Minibinder variants against a DUF2867 domain-containing protein

The binder covers a mostly helical surface on a DUF2867 domain-containing protein from Phyllobacteriaceae. Leucines, valines, prolines and aromatic rings make much of this surface hydrophobic, while arginines and lysines line one edge.

Target sequence: MTVSVDTVPVRLPDPALEGADWADAYTAETARPFDTARLAAEAMVRAFPAWTKPLLLLRNLVVLPLGLKGANRLPRRDMVGIFPVVSETPARFVGGFDDRHLDFRVIVDLSPAGPERQRIKLTTMIRRHNIAGRVYLAAVMPFHRAIIRSALKRLMASA

Starting minibinder, 82 residues: SPERERFRIDFLFELAKVVDALEDEEDADAFMEAGLKGTEADVERAFKKLKKKYPGISDEQLRRAFYYLQVYGRFYREAEAQ

The two are predicted to dock like this:
């Protein structure tokens, strides 16, 4: 069985992050639908490649002086992996946070793809506030692409 | 310090250049796993395989990227073992 992960265009602006100036999205289909978008988001995070942890630690060492950890500014304690929950419905999960260099959102959308089939779309939206934010995104963008494609492919293969 | 921070960012950019060139996600996984966790033999096998598939990545670029991953991988394992 071949799992296909496709890129899809993102329309901006979007209410999930007004002012976003960078976005990407990936879609795949599964024969074993998730009951909610939050469950799909949780499964996605569990499917991240094992090398994601060392990379996140390296990121923390690089970005602490830059102030990219702004999640504690908001009264959010509900998390999916490293992503604070912003909002959720059965069909749409939105996680992310704002800080002084970057605002970001990760969005998981579920839609029907036929009898007993479901389409999952993972969207990342970024608002870059300054040059430090632009430099940071440029450095992590290839890793982001690799992590998301690998995770989505694994998730669809196991489902 | 600003010098350490700049060095770490340059480090990320060197790795990112290689990851960006690896079109298949399985190749990115193989590169990262070999460099972070592999033996010297694992790194050499991955290097030869990636060079064959991606001749546009120079030997020097790929060697340097693996070296950086190996250094960081040792650091990460030491930090985690505490």
């Amino acid at each position: 069985m071949t799992v296909s992960v496709d890129t899809v265009p993102v329309r901006l602006p979007d209410p999930a992050l007004e002012g976003a100036d960078w976005a990407d999205a990936y879609t795949a289909e599964t024969a074993r639908p998730f009951d909610t978008a939050r469950l799909a988001a949780e499964a996605m995070v569990r499917a991240f490649p094992a090398w994601t942890k060392p990379l996140l630690l390296l990121r923390n060492l690089v970005v602490l002086p830059l102030g990219l950890k702004g999640a504690n500014r908001l009264p959010r304690r509900d998390m999916v992996g490293i992503f604070p929950v912003v909002s959720e419905t059965p069909a749409r999960f939105v996680g992310g946070f704002d800080d002084r260099h970057l605002d970001f959102r990760v969005i998981v959308d579920l839609s029907p793809a036929g009898p007993e089939r479901q389409r999952i779309k993972l969207t990342t939206m970024i608002r870059r506030h300054n040059i430090a934010g632009r430099v940071y995104l440029a450095a992590v963008m290839p890793f982001h692409r690799a992590i998301i494609r690998s995770a989505l492919k694994r998730l669809m293969a196991s489902a | 310090s600003p010098e350490r921070e700049r060095f770490r960012i340059d480090f990320l950019f060197e790795l990112a250049k290689v990851v960006d060139a690896l079109e298949d996600e399985e190749d990115a996984d193989a590169f990262m796993e070999a460099g972070l966790k592999g033996t010297e033999a694992d790194v050499e096998r991955a290097f030869k395989k990636l060079k064959k598939k991606y001749p546009g990545i120079s030997d020097e670029q790929l060697r340097r990227a693996f070296y950086y991953l190996q250094v960081y991988g040792r650091f990460y394992r030491e930090a985690e073992a505490q």

All structures and binding effects described here are computed, so experiments might show something different.

In the starting design, binder helix 1 runs from target P65 across to F143 and R145. Helix 2 covers target W51 and the basic edge around R149 and K153, and helix 4 lies along the target from K53 to L61. Each candidate is made from, and compared with, the reference, meaning the best design so far.

Binder F11->M, in helix 1, is predicted to boost binding. The phenylalanine has no lasting contact with the target, whereas methionine rests against target L58, perhaps because a flexible chain can reach where a rigid ring cannot. The gain comes despite the loss of the salt bridge from binder E80 to target K53. This candidate becomes the reference.

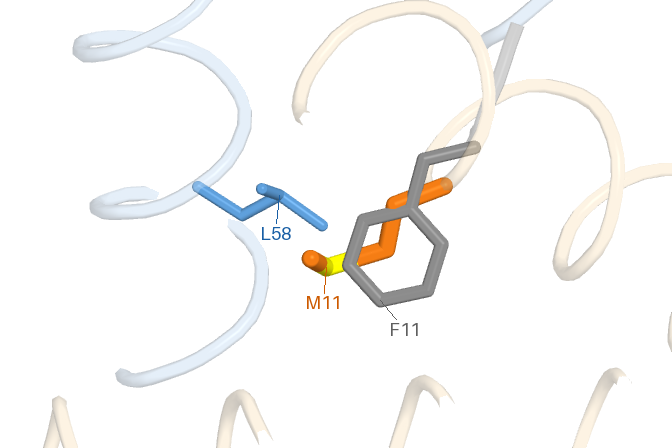
Binder F11->M beside target L58, with the old side chain in gray, the new one in orange and the target in blue. Each close-up shows one of several predicted models, with close polar atoms joined by dashes; the text goes by what most predictions agree on, which may be fewer bonds.

With M11->D at the same position, the modelled interaction gets weaker. Aspartate gives up the contact with target L58, as might be expected of a short, charged group beside a leucine. Packing also shifts nearby: binder F7 picks up L58 while binder L12 loses it, and binder R8 leaves target L61. M11 stays.

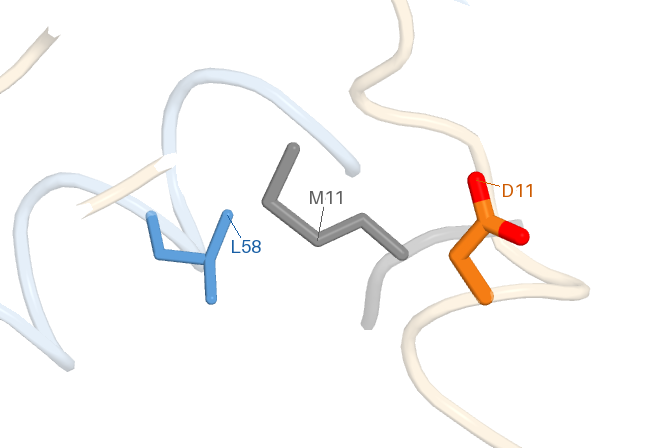
Binder M11->D next to target L58.

V19->W, further along helix 1, brings a large predicted loss. Valine sits against target P142 and F143, but the tryptophan candidate cannot be placed reliably on the target, so its contacts are unknown. The double ring is plausibly too large for the space valine fills. The reference keeps V19.

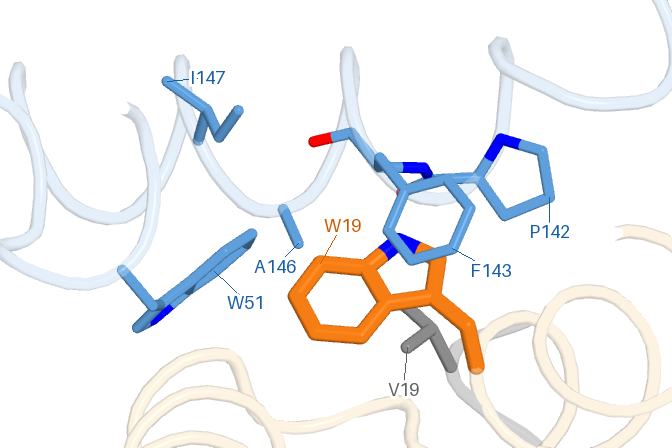
Binder V19->W laid onto the earlier design's pose, with target W51, P142, F143, A146 and I147.

The candidate carrying E5->L scores far above the reference. Glutamate, near the start of helix 1, touches only target P65. Leucine reaches V62, P65 and L66, and binder I9 also settles against V62. These target side chains are all nonpolar, which probably explains why leucine suits them better than a charged residue. L5 is carried forward.

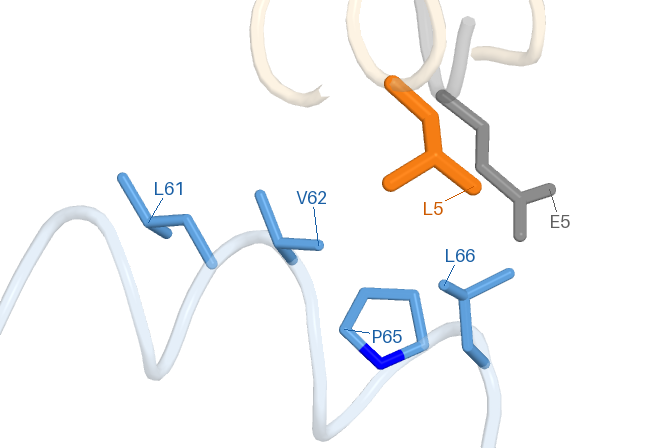
Binder E5->L among target L61, V62, P65 and L66.

Together, D29->T, K37->F and Y72->L make the modelled interaction stronger. In helix 2, T29 keeps the hydrogen bond to target W51 and adds packing against it, but drops the bond to S150. Where K37 only grazes target A50, F37 lies against A50, W51 and P54. In helix 4, L72 still contacts target P54 and L58, without tyrosine's hydrogen bonding to their backbone. Fuller nonpolar cover around W51 may account for the gain, though no single mutation can be credited. All three enter the reference.

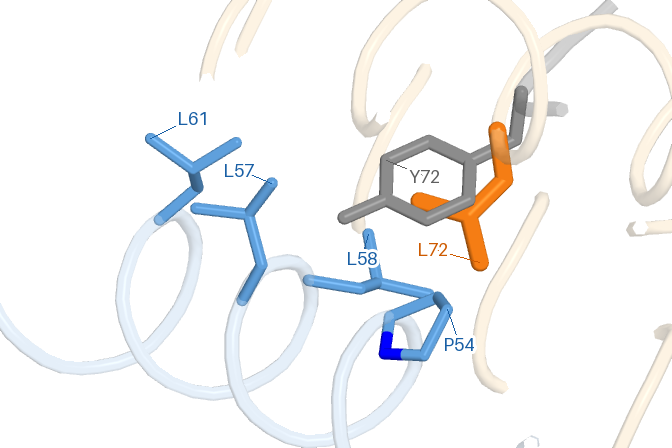
Binder Y72->L with target P54, L57, L58 and L61.

Combining L5->Y, V19->S and E33->M is predicted to diminish binding sharply. Y5 hydrogen-bonds to the backbone of target V62 and touches V62 and L66, but leaves P65, and binder I9 loses V62. S19 retains target F143 but not P142, while M33 contacts target W51 as glutamate does. Poorer packing at positions 5 and 19 is a likely cause, although their effects cannot be separated. None of these is kept.

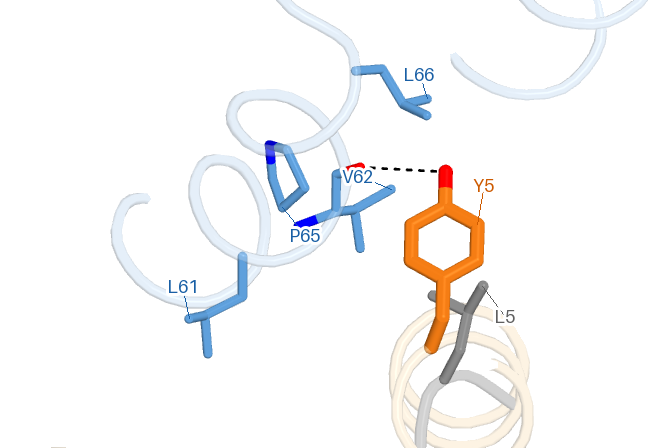
Binder L5->Y near target L61, V62, P65 and L66.

Y76->W, in helix 4, leaves predicted binding about the same. Both aromatic side chains lie against target K53, P54 and L57, so the larger ring finds no new partner. The reference retains tyrosine.

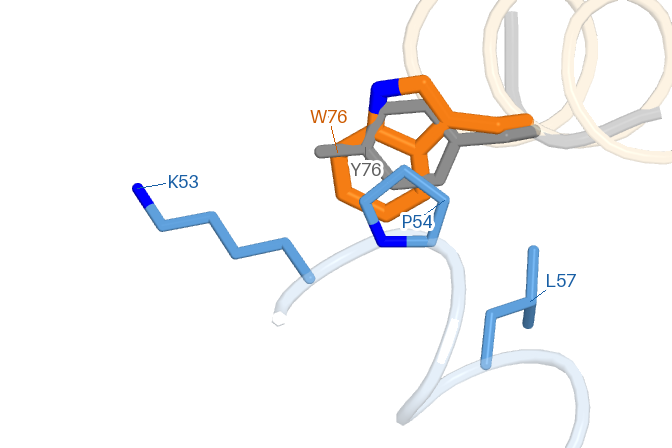
Binder Y76->W alongside target K53, P54 and L57.

Y76->I also scores level with the reference and is not adopted. Isoleucine holds on to target P54 and L57 and loses K53. This suggests that neither an aromatic ring nor the K53 contact is essential at this position.

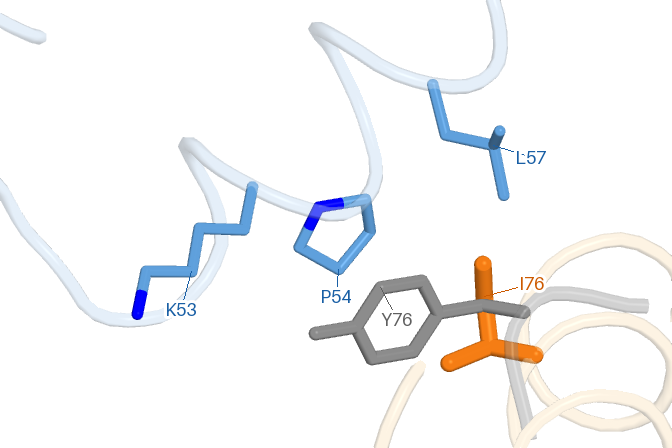
Binder Y76->I alongside target K53, P54 and L57.

A candidate with R8->W, D20->L and Y76->W shows no clear predicted change. W8 covers target L58 and L61, as arginine does, and W76 has the same partners as tyrosine. L20 stays on target P142 but cannot form aspartate's salt bridge to R145. Either that bridge contributes little or the other changes offset its loss. The reference stands.

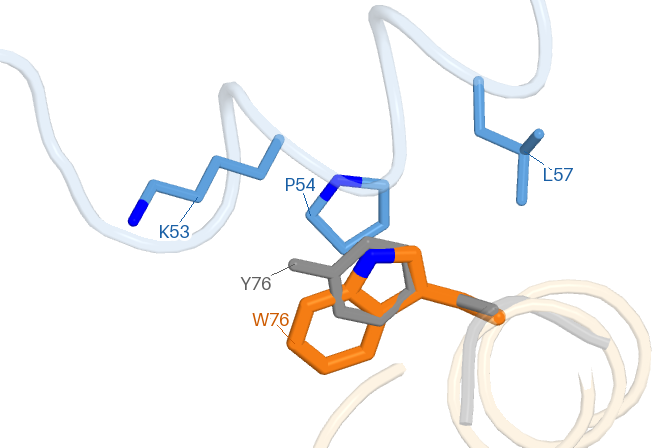
Binder Y76->W, one of the combined mutations, with target K53, P54 and L57.

With L36->F in helix 2, the modelled interaction gets much weaker. Phenylalanine keeps leucine's contacts with target W51 and P54 and even adds L55, but binder T29 no longer packs against W51 and binder E25 loses target A146. The ring may push helix 2 out of its close fit, although the contacts alone do not explain so large a loss. L36 is retained.

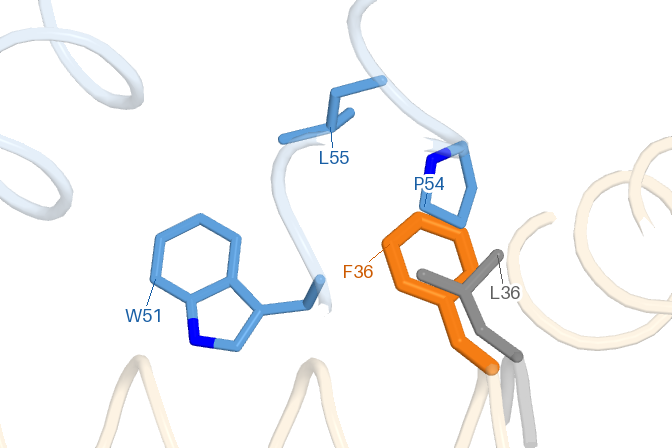
Binder L36->F beside target W51, P54 and L55.

D20->L, M32->F and F37->M together score below the reference. L20 again lacks the bridge to target R145. F32 adds target L55 to methionine's contacts with W51 and F143, while M37 keeps target A50 and W51 but loses P54. Elsewhere, binder V19 leaves target F143, and binder E25 gains a hydrogen bond to target S150 but loses its salt bridge to R149. Extra bulk at position 32 could be displacing its neighbours, but the mutation is not tested alone. The set is dropped.

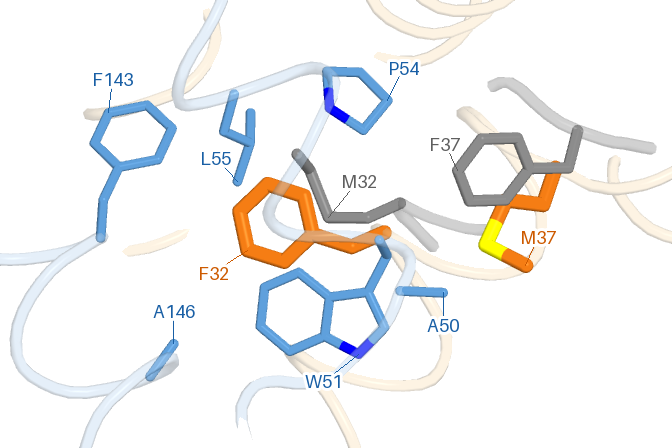
Binder M32->F and F37->M with target A50, W51, P54, L55, F143 and A146.

L12->R, L15->I and D20->P, all in helix 1, produce a large predicted loss. R12 keeps leucine's partners, target L58, A139 and F143, and hydrogen-bonds to the backbone of L55 and A139. I15 still touches target F143, and P20 touches P142 without the bridge to R145. Burying a charge among nonpolar residues and putting proline in a helix are both generally costly, and either could outweigh the new hydrogen bonds. The reference is unchanged.

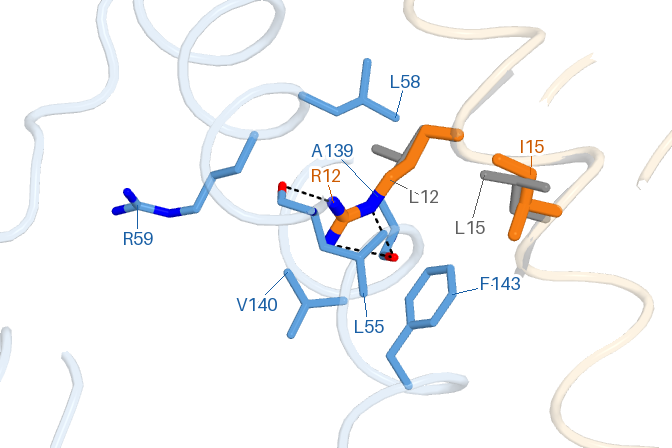
Binder L12->R and L15->I with target L55, L58, R59, A139, V140 and F143.

With T29->D, F75->L and Y76->W, the modelled interaction holds roughly steady. D29 hydrogen-bonds to target W51 and S150 and forms a salt bridge with R154, but packing against W51 is lost both here and at binder E33. L75 only brushes target L57 and L61, which phenylalanine covers, and W76 keeps the existing contacts. Polar gains may balance the lost packing, or each change may matter little. None is carried forward.

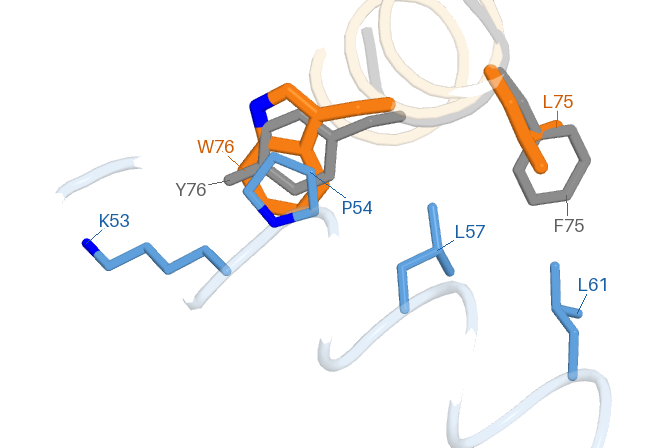
Binder Y76->W and F75->L near target K53, P54, L57 and L61.

The combination of L15->I, M32->W and E33->S scores far below the reference and is set aside. In the reference, binder L15 contacts target F143, E33 contacts target W51, and M32 spans both rings. The candidate has no dependable bound position from which to read new contacts. Crowding by tryptophan at position 32 is one possible cause, but the other mutations may contribute.

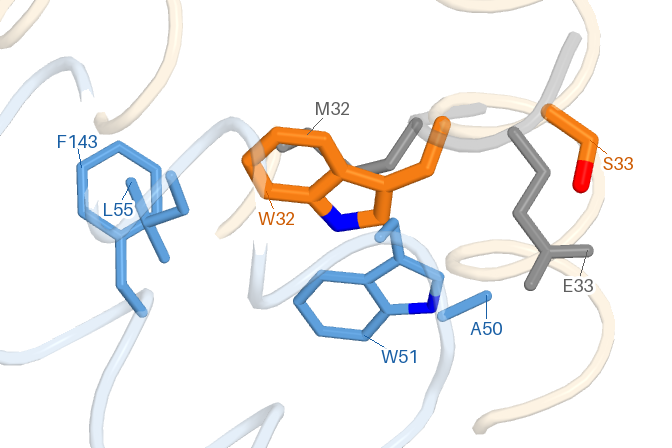
Binder M32->W and E33->S with target A50, W51, L55 and F143.

E26->Q, in helix 2, makes little difference to predicted binding. The salt bridge to target K153 disappears, and glutamine finds no stable contact in its place. The bridge may be dispensable because binder E25 also pairs with K153. E26 remains in the reference.

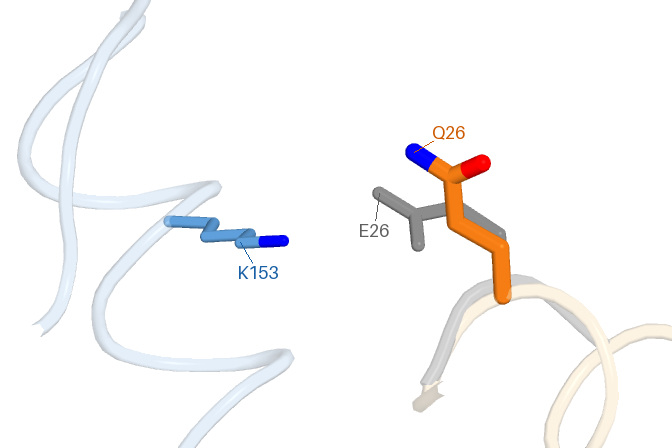
Binder E26->Q next to target K153.

At the neighbouring position, E25->R is predicted to diminish binding. Glutamate lies against target A146, R149, S150 and K153, forming salt bridges with R149 and K153. Arginine keeps only the packing against A146 and R149 and brings a positive charge close to R149; binder T29 also loses its packing against target W51. Exchanging attraction for repulsion is the likely reason, and E25 is kept.

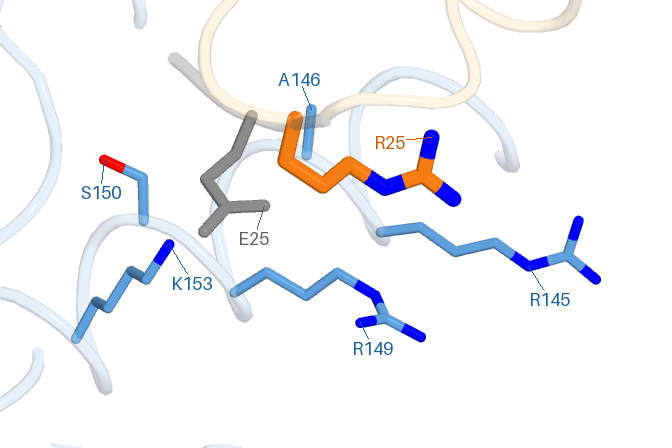
Binder E25->R among target R145, A146, R149, S150 and K153.

L12->A, in helix 1, scores about even with the reference, which stays as it is. Leucine contacts target L58, A139 and F143, whereas alanine scarcely reaches L58 and F143, and binder F75 also comes away from target L57 and L61. The contacts do not explain why losing this much packing has so little predicted cost.

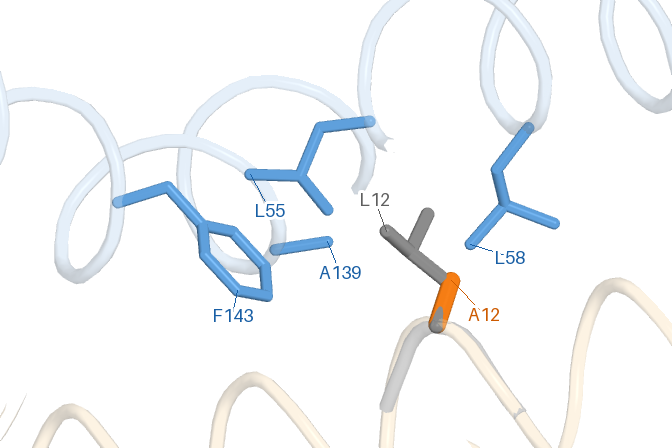
Binder L12->A with target L55, L58, A139 and F143.

The best design overall carries E5->L, F11->M, D29->T, K37->F and Y72->L. It scores far above the starting design, and its interface is predicted with confidence.

Final sequence: SPERLRFRIDMLFELAKVVDALEDEEDATAFMEAGLFGTEADVERAFKKLKKKYPGISDEQLRRAFYYLQVLGRFYREAEAQ

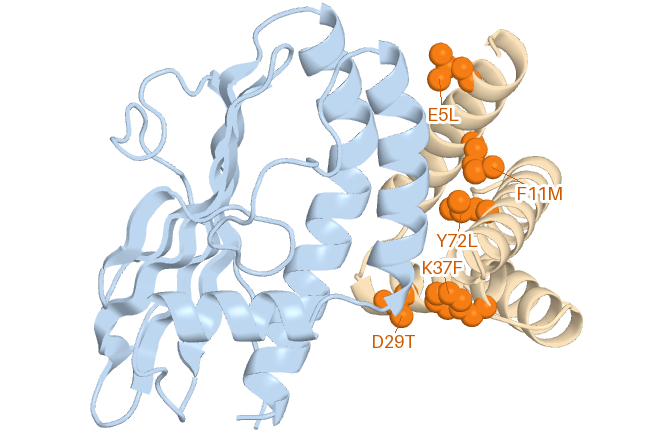
The final complex, with the target in pale blue, the binder in pale orange and the side chains that differ from the start as orange spheres.

Against this target, the predictions favor nonpolar side chains sized to fit the hydrophobic surface, with an acidic residue at the basic edge. The clearest support is for binder leucine at position 5 against target V62 and P65, methionine at 11 against target L58, and glutamate at 25 facing target R149 and K153. Valine at 19, on target P142 and F143, and leucine at 36, on target W51 and P54, are strongly preferred to the aromatic residues tried there. Binder T29, F37 and L72 are favored as a group around target W51 and P54. Methionine is the safer choice at 32, though the larger rings tried there appear only alongside other mutations.

The predictions leave more freedom at binder position 76, which accepts tyrosine, tryptophan or isoleucine, at 26, which can lose its charge, and at 12, which can shrink to alanine. They argue against aspartate at 11, arginine at 25 and added bulk at 19 or 36, and, on the weaker evidence of combined mutations, against a buried charge at 12 or proline at 20.